# Swapping residues in a minibinder against a Cytophagales amino acid aminotransferase

Target aminotransferase: MKRVLFLAVIVSFAAISSKAQGYTVFGESFKPGNSLVNVNDLTEEMKDMTVEVKGEVVEVCQVKGCWMKIKMDNGETMRVTFKDYGFFMPKDLAGNSIIFKGVPTVATTSVEDLQHYAKDAGRSDAEVAQITQPKVEMTFEATGVLVPAAF

Starting minibinder, 91 residues: MSELEREIREIIRKVLEEGYEDLLELYGKGDSAEFRQDVYEGEKAYAMLLFMKEKGKEKLSEEVLKLFKEVMYELAEEVFARLEEDKKAQQ

Co-folded model of the target and the binder:
């Protein structure tokens, strides 16, 4: 475990070297502006607008760090992905408050993909056949993330 | 098999092999469908990153994206079978 994290840190080392004022920068660097938004205040009208958001990370993809989930007051989470797969998050980021910049968007997972996932997980043909609607969710595509330097 | 498909297959195999021990540690500890989706999407995303670094982002045509999806589905099945066998051997 610890030795695997060491190897992952080496791969991400160039992004970490961009530290300024208590943050480690992943992706494109930015300085938070006066219009920093709490994740709970995001609205549909902000779709396709570049925004800067503050939120608490509750989960990071343990396979490659290619998504994270941000806590929302309504007991739900918002999934965040990273533009053009240009950077990934540390797998141990959960529990930390971060600032991220990017665009709220709508993600659709096709019926075909949902059925493939279910089939490969061992679901019955009857269970797979019950998947008839795509999964549509509001997500966020981030171009930059500021992480507390001491997390 | 085209030269392009062979190259994409080699990148995906490298990514899956390099990440194998991490996948073995995760295997069986959470929801199975979610784990498999993360492997398909996360390993594919990393393989595409490596492809872009070597070939340039403009080379990610619709054909290339389709090949990444198709080859990842094929090779991930081999990994899932191997994970099942290796997990049994740890019992």
């Amino acid at each position: 475990m610890k030795r695997v994290l060491f190897l992952a840190v080496i791969v991400s080392f160039a992004a970490i070297s961009s530290k300024a004022q208590g943050y480690t920068v992943f992706g494109e660097s930015f300085k938070p502006g006066n219009s920093l938004v709490n994740v709970n205040d995001l609205t549909e009208e902000m779709k396709d607008m570049t925004v800067e958001v503050k939120g608490e990370v509750v989960e990071v993809c343990q396979v490659k760090g290619c998504w994270m989930k941000i806590k929302m007051d309504n007991g739900e989470t918002m999934r965040v992905t990273f533009k053009d797969y240009g950077f990934f998050m540390p797998k141990d980021l959960a529990g930390n408050s971060i600032i991220f910049k990017g665009v709220p968007t709508v993600a659709t997972t096709s019926v075909e993909d949902l059925q493939h996932y279910a089939k490969d997980a061992g679901r019955s043909d009857a269970e797979v056949a019950q998947i008839t609607q795509p999964k549509v969710e509001m997500t966020f595509e981030a171009t930059g993330v500021l992480v507390p330097a001491a997390f | 098999m085209s030269e392009l498909e062979r190259e994409i297959r080699e990148i995906i195999r490298k990514v899956l092999e390099e990440g194998y021990e991490d996948l073995l540690e995760l295997y069986g500890k959470g929801d199975s469908a979610e784990f498999r989706q993360d492997v398909y999407e996360g390993e594919k995303a990393y393989a595409m990153l490596l492809f872009m670094k070597e070939k340039g982002k403009e080379k990610l045509s619709e054909e290339v994206l389709k090949l990444f999806k198709e080859v990842m589905y094929e090779l991930a099945e081999e990994v899932f079978a191997r994970l099942e066998e290796d997990k049994k051997a740890q019992q």

The site combined two target loops with a target helix. One loop carried C61, Q62, V63, K64, C66 and W67, and the other carried the aromatic Y85 and F88, with K91 further along. The helix presented D113, H116, Y117, D120 and A121. The binder met this surface mainly with its second helix, supported by its first and third.

All structures and outcomes here were computed rather than measured, with each effect judged by comparing predicted interfaces. Every variant was built from, and compared with, the best design so far, called the incumbent.

Variant 1. E25L/D38N/E77R replaced an acid in each binder helix. E25 had no steady contact, D38 lay against target C61, V63 and W67 and hydrogen-bonded to W67, and E77 sat near the like-charged target D120. The combination was predicted to be damaging, and the starting design stayed. The variant could not be placed reliably on the target. Disturbing the well-connected D38 was a plausible cause, but that swap was not isolated.

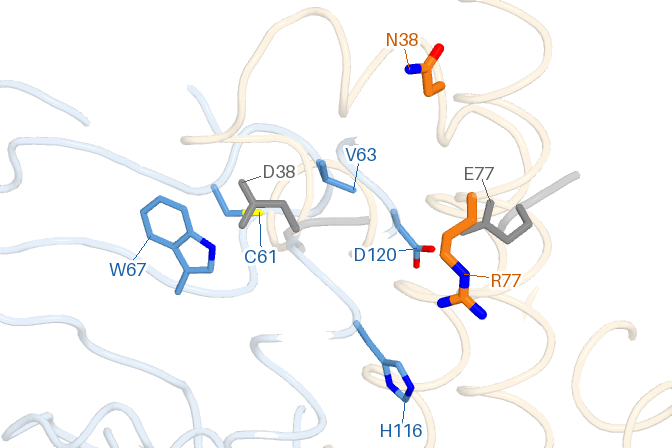
D38N and E77R overlaid on the starting pose near target C61, V63, W67 and D120, with old side chains gray, new ones orange and target residues blue. Only one of the repeated predictions is pictured each time, with dashes for its possible hydrogen bonds; the text counts only contacts that most of the models share.

Variant 2. S32Q/R36W changed the second helix, where S32 grazed target A121, and R36 touched target D120 and A121 and hydrogen-bonded to the D120 backbone. The pair was predicted to be advantageous and became the incumbent. Q32 rested against A121, while W36 kept the arginine's contacts and added target Y117. Fuller coverage of the target helix may have outweighed the loss of a salt bridge between binder K57 and target D84.

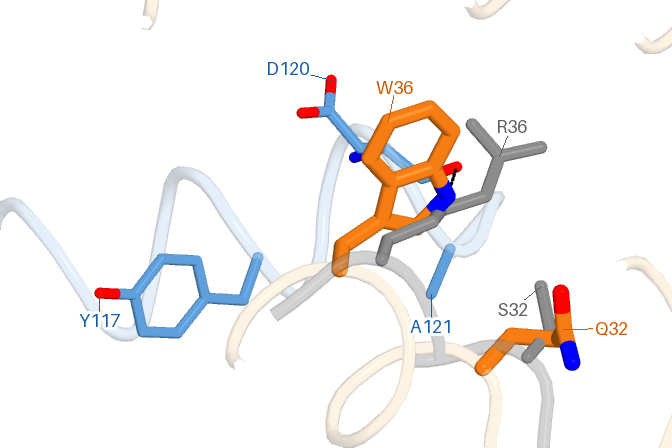
R36W and S32Q beside target Y117, D120 and A121.

Variant 3. D22N neutralized a first-helix aspartate that formed a salt bridge with target K91. This single swap was predicted to be advantageous and was carried forward. N22 hydrogen-bonded to the backbone of target Q62 instead. Unlike a carboxylate, an amide can donate a hydrogen bond, and it costs less to withdraw from water, which may have suited the edge of this loop.

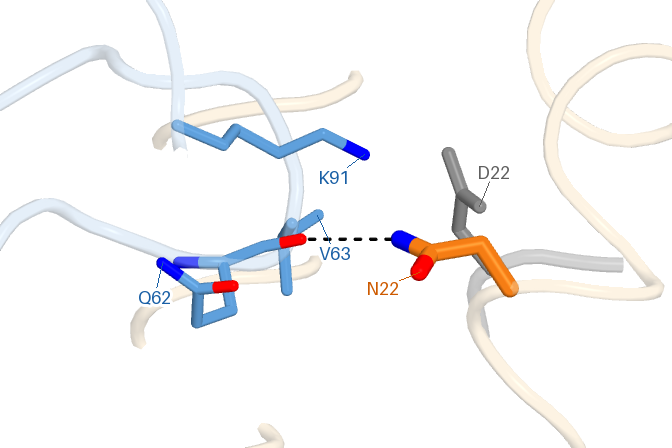
D22N with target Q62, V63 and K91.

Variant 4. A45Q lengthened a small second-helix residue that sat against target Y85 and F88. It was predicted to be tolerated, with essentially no change, and was not kept. Q45 touched the same two rings, while binder E41 lost its salt bridge to target R79. There was apparently room for glutamine, but no net benefit from it alone.

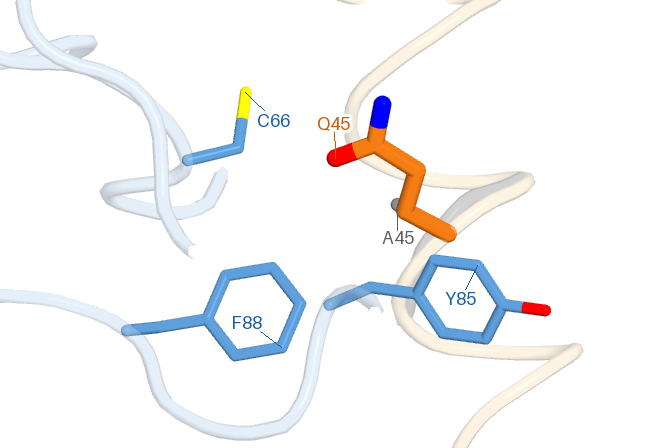
A45Q near target C66, Y85 and F88.

Variant 5. Y40H/A45Q/L49K ran along the second helix. Y40 touched target H116, Y117 and D120, with hydrogen bonds to H116 and D120; A45 met target Y85 and F88; and L49 met target G86 and F88. Predicted to be advantageous, all three swaps entered the incumbent. H40 kept the Y117 contact and the D120 bond, and both Q45 and K49 lay against Y85 and F88. Binder E41 lost its bridge to target R79, bonded to Y117 and came near target D113. Since A45Q alone had been neutral, the gain probably involved one or both of its companions, perhaps through lysine's long chain lying along the aromatic rings.

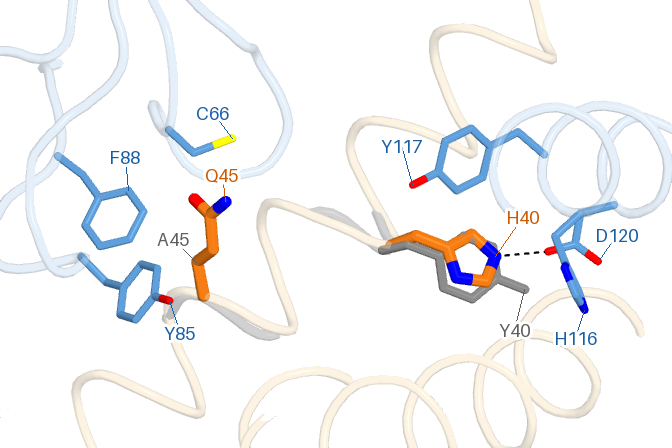
Y40H and A45Q with target Y85, F88, H116, Y117 and D120.

Variant 6. Q32E/E34D altered the early part of the second helix, where Q32 touched target A121 and E34 lay near the like-charged target E59. The pair was predicted to be tolerated but no better, so the incumbent stood. E32 still reached A121, and D34 had no steady partner. Any repulsion relieved by shortening the acid seemed to matter little.

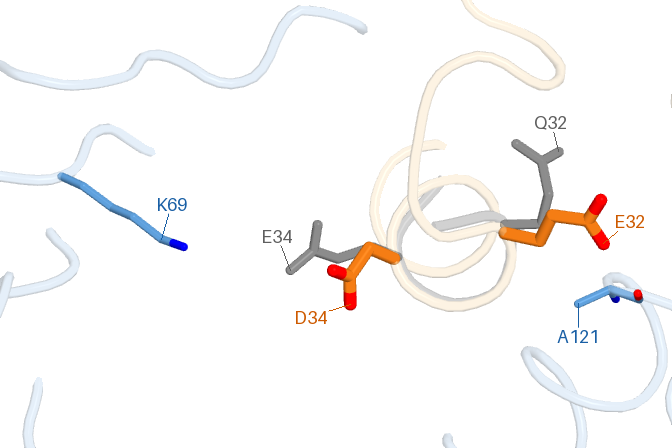
Q32E and E34D with target K69 and A121.

Variant 7. W36R/H40K exchanged two second-helix rings for flexible, positive side chains. W36 lay on target D120 and A121 and bonded to the D120 backbone, while H40 touched target Y117 and bonded to D120. The exchange was predicted to be damaging and was dropped. K40 formed a salt bridge with D120 and a hydrogen bond with target H116, but R36 kept only a packing contact with D120, and binder E41 lost its bond to Y117. This suggested that ring packing served the target helix better than complementary charge did.

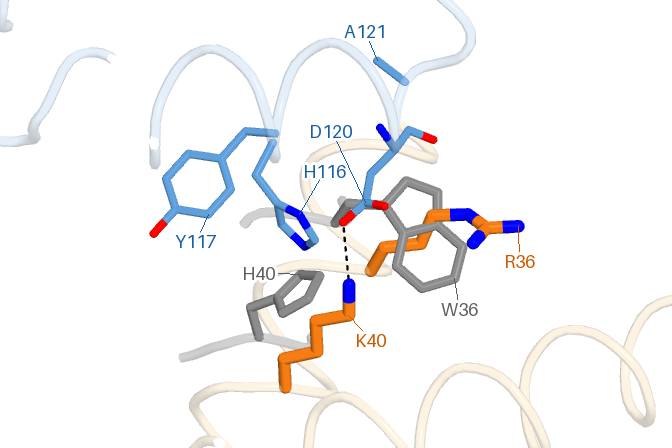
H40K and W36R beside target H116, Y117, D120 and A121.

Variant 8. E43P replaced a glutamate in the middle of the second helix that touched target V63 and K64 and formed a salt bridge with K64. The swap was predicted to be severely damaging, leaving the incumbent in place. P43 retained only V63. Although binder E18 took over the K64 bridge, binder L26 and D38 lost contact with V63, and D38 also with target C61. Proline lacks the backbone hydrogen that a helix needs, so it may have distorted this whole face.

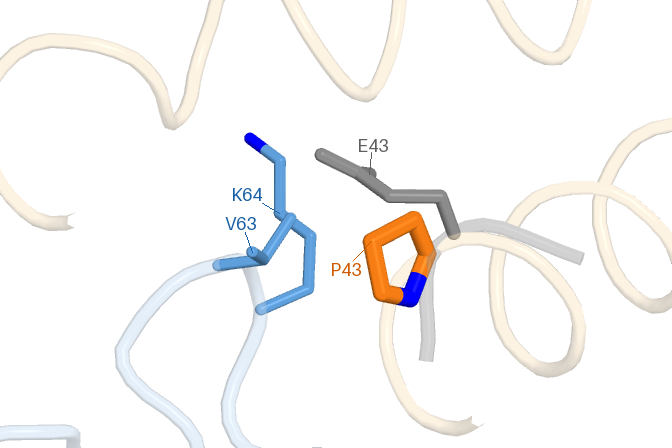
E43P next to target V63 and K64.

Variant 9. G42A/K49F/Y73N spanned the second and third helices. G42 brushed target K64, C66 and F88, K49 lay against target Y85 and F88, and Y73 touched target H116 and hydrogen-bonded to target D113. Together the swaps were predicted to be strongly damaging, and none was kept. A42 met C66, F49 met Y85 and target G86, and N73 kept H116 without the D113 bond. Binder E43, Q45 and M48 each lost some packing. Crowding at position 42 or lost reach at 73 could have contributed.

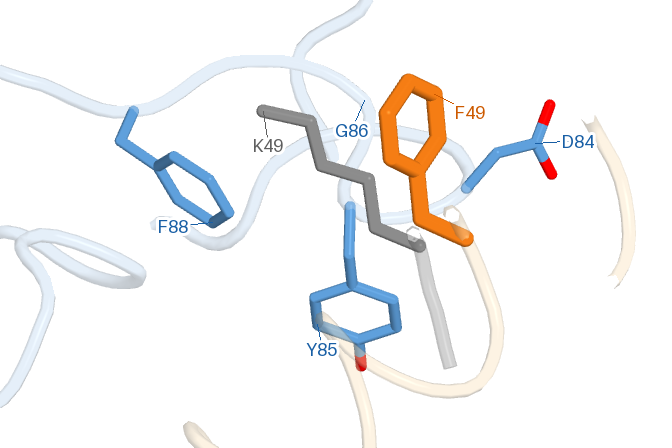
K49F with target D84, Y85, G86 and F88.

Variant 10. E34D, this time alone, shortened the binder acid near target E59. It was predicted to be tolerated, making no real difference, and the incumbent remained. D34 again had no steady contact, while binder D31 gained a salt bridge with target R123. Such peripheral charges were probably well screened by water.

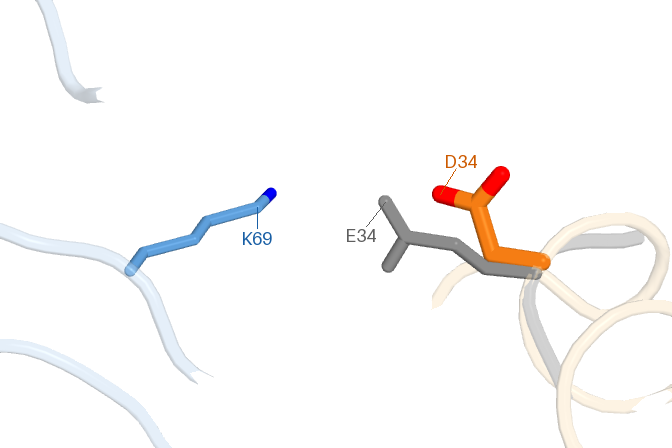
E34D with target K69.

Variant 11. I11F/N22D/W36R joined two reversions to a swap at I11, a first-helix residue without steady target contact. N22 bonded to the backbone of target Q62, and W36 covered target D120 and A121, bonding to the D120 backbone. The set was predicted to be severely damaging and was discarded. No dependable pose emerged from which to read contacts. Undoing the favorable D22N probably contributed, though the other swaps may have too.

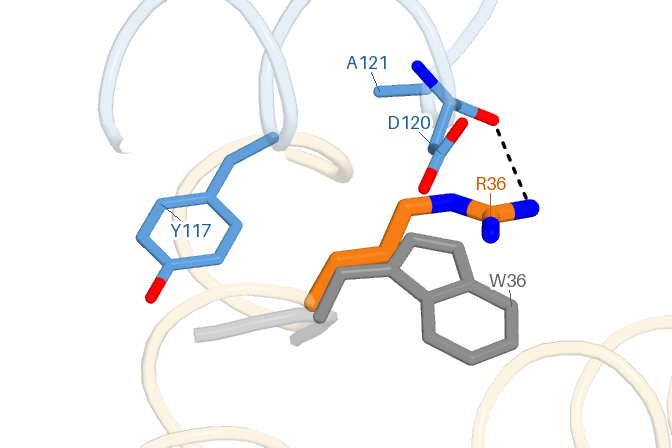
W36R near target Y117, D120 and A121.

Variant 12. H40M/E41L/G42V made three consecutive second-helix positions hydrophobic. H40 touched target Y117 and bonded to target D120, E41 bonded to Y117 near target D113, and G42 skimmed target K64, C66 and F88. This was predicted to be highly damaging, so the incumbent held. The variant's placement was too uncertain to show why. The new side chains could not replace those hydrogen bonds, however, and branched valine may not have fitted where glycine had.

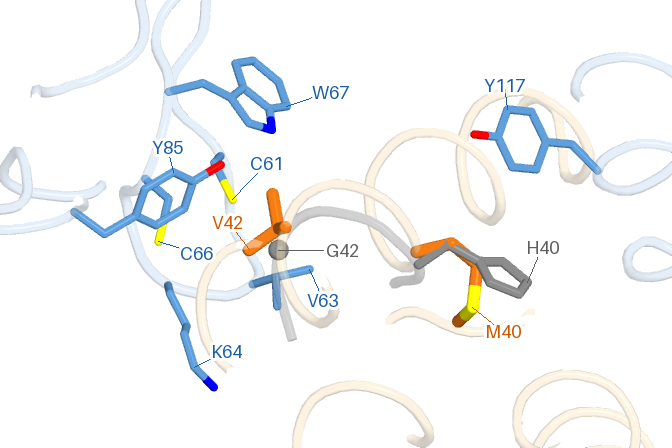
G42V and H40M with target residues including K64, C66, W67, Y85 and Y117.

Variant 13. E41D/E43A/Q45D shortened three second-helix side chains. E41 bonded to target Y117, E43 touched target V63 and paired with target K64, and Q45 rested on target Y85 and F88. The variant was predicted to be strongly damaging and was set aside. It yielded no trustworthy pose. Losing the K64 bridge and placing a carboxylate against aromatic rings were both possible causes.

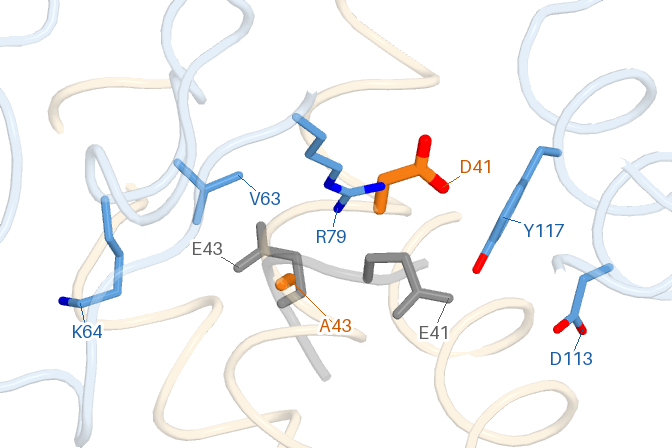
E41D and E43A with target V63, K64, R79, D113 and Y117.

Variant 14. Y73N, now on its own, replaced the third-helix tyrosine that touched target H116 and bonded to target D113. This one swap was predicted to be severely damaging and was rejected. N73 still touched H116, but the D113 bond disappeared and binder Q45 left target F88. A new salt bridge from binder D38 to target R79 did not compensate. Asparagine was probably too short to reach D113, and this swap could have accounted for much of the decline in variant 9.

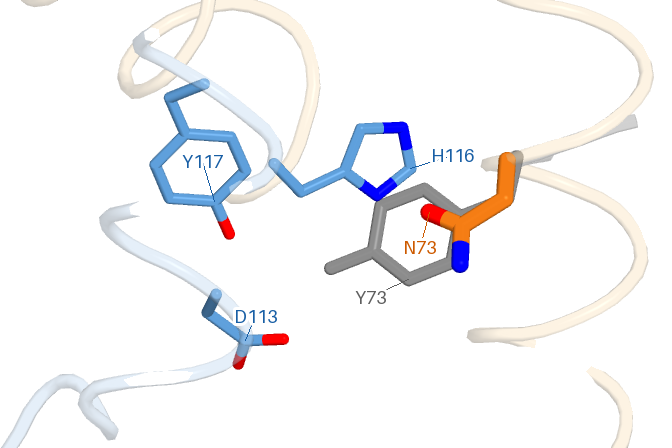
Y73N beside target D113, H116 and Y117.

Variant 15. N22E/A76T changed the asparagine bonded to the backbone of target Q62, along with a third-helix alanine that had no steady contact. The pair was predicted to be highly damaging and was not adopted. E22 formed a salt bridge with target K91, T76 just reached target H116 and D120, and binder K49 lost target F88. As with D22, an acid paired with K91 appeared less useful than the amide's backbone bond, although A76T could have shared the blame.

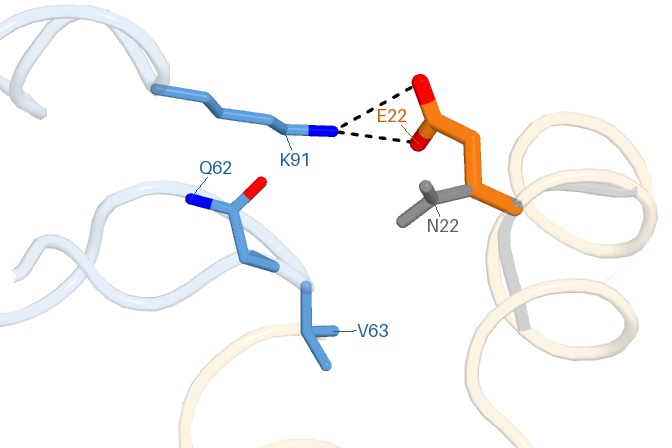
N22E with target Q62, V63 and K91.

Variant 16. L26H/M48L/K49L involved both target loops. First-helix L26 lay on target Q62 and V63, while second-helix M48 touched target Y85, and K49 touched target Y85 and F88. The trio was predicted to be strongly damaging, and the incumbent was retained. The binder shifted: H26 kept only Q62, L48 had no steady contact, and L49 kept only Y85. Binder D38 lost its packing against target C61 and V63 and its bond to target W67. Poorer fit on both loops likely outweighed the new salt bridges made by binder E18 and D31.

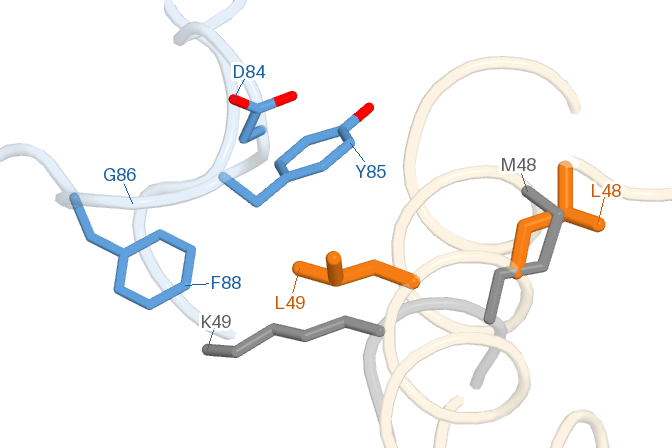
K49L and M48L near target D84, Y85, G86 and F88.

The best design overall was variant 5, which carried D22N/S32Q/R36W/Y40H/A45Q/L49K relative to the start. Its interface was modelled with confidence and predicted to be far better than the original.

Final minibinder: MSELEREIREIIRKVLEEGYENLLELYGKGDQAEFWQDVHEGEKQYAMKLFMKEKGKEKLSEEVLKLFKEVMYELAEEVFARLEEDKKAQQ

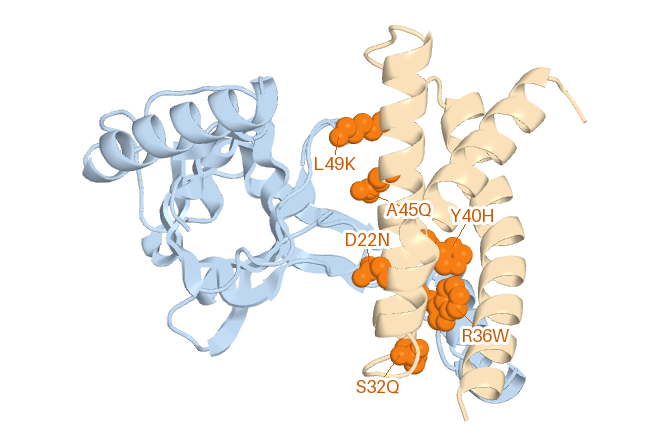
The whole final complex, with the target pale blue, the binder pale orange and side chains that differ from the start as orange spheres.

The predictions favored a binder that engaged both target loops and the target helix together. Single swaps gave the clearest preferences: asparagine at binder position 22 for the target Q62 backbone, tyrosine at 73 to reach target D113, and glutamate over proline at 43 beside target K64. Combined swaps suggested, less directly, rings at 36 and 40 against the target helix, leucine at 26 and aspartate at 38 against target V63, glutamate at 41 for target Y117, and glycine at 42. The long side chains of binder M48 and K49 appeared to suit the target's aromatic loop, where position 45 accepted alanine or glutamine. The predictions disfavored acids at 22, proline in the middle of the second helix, and giving up close packing or hydrogen bonds for extra salt bridges.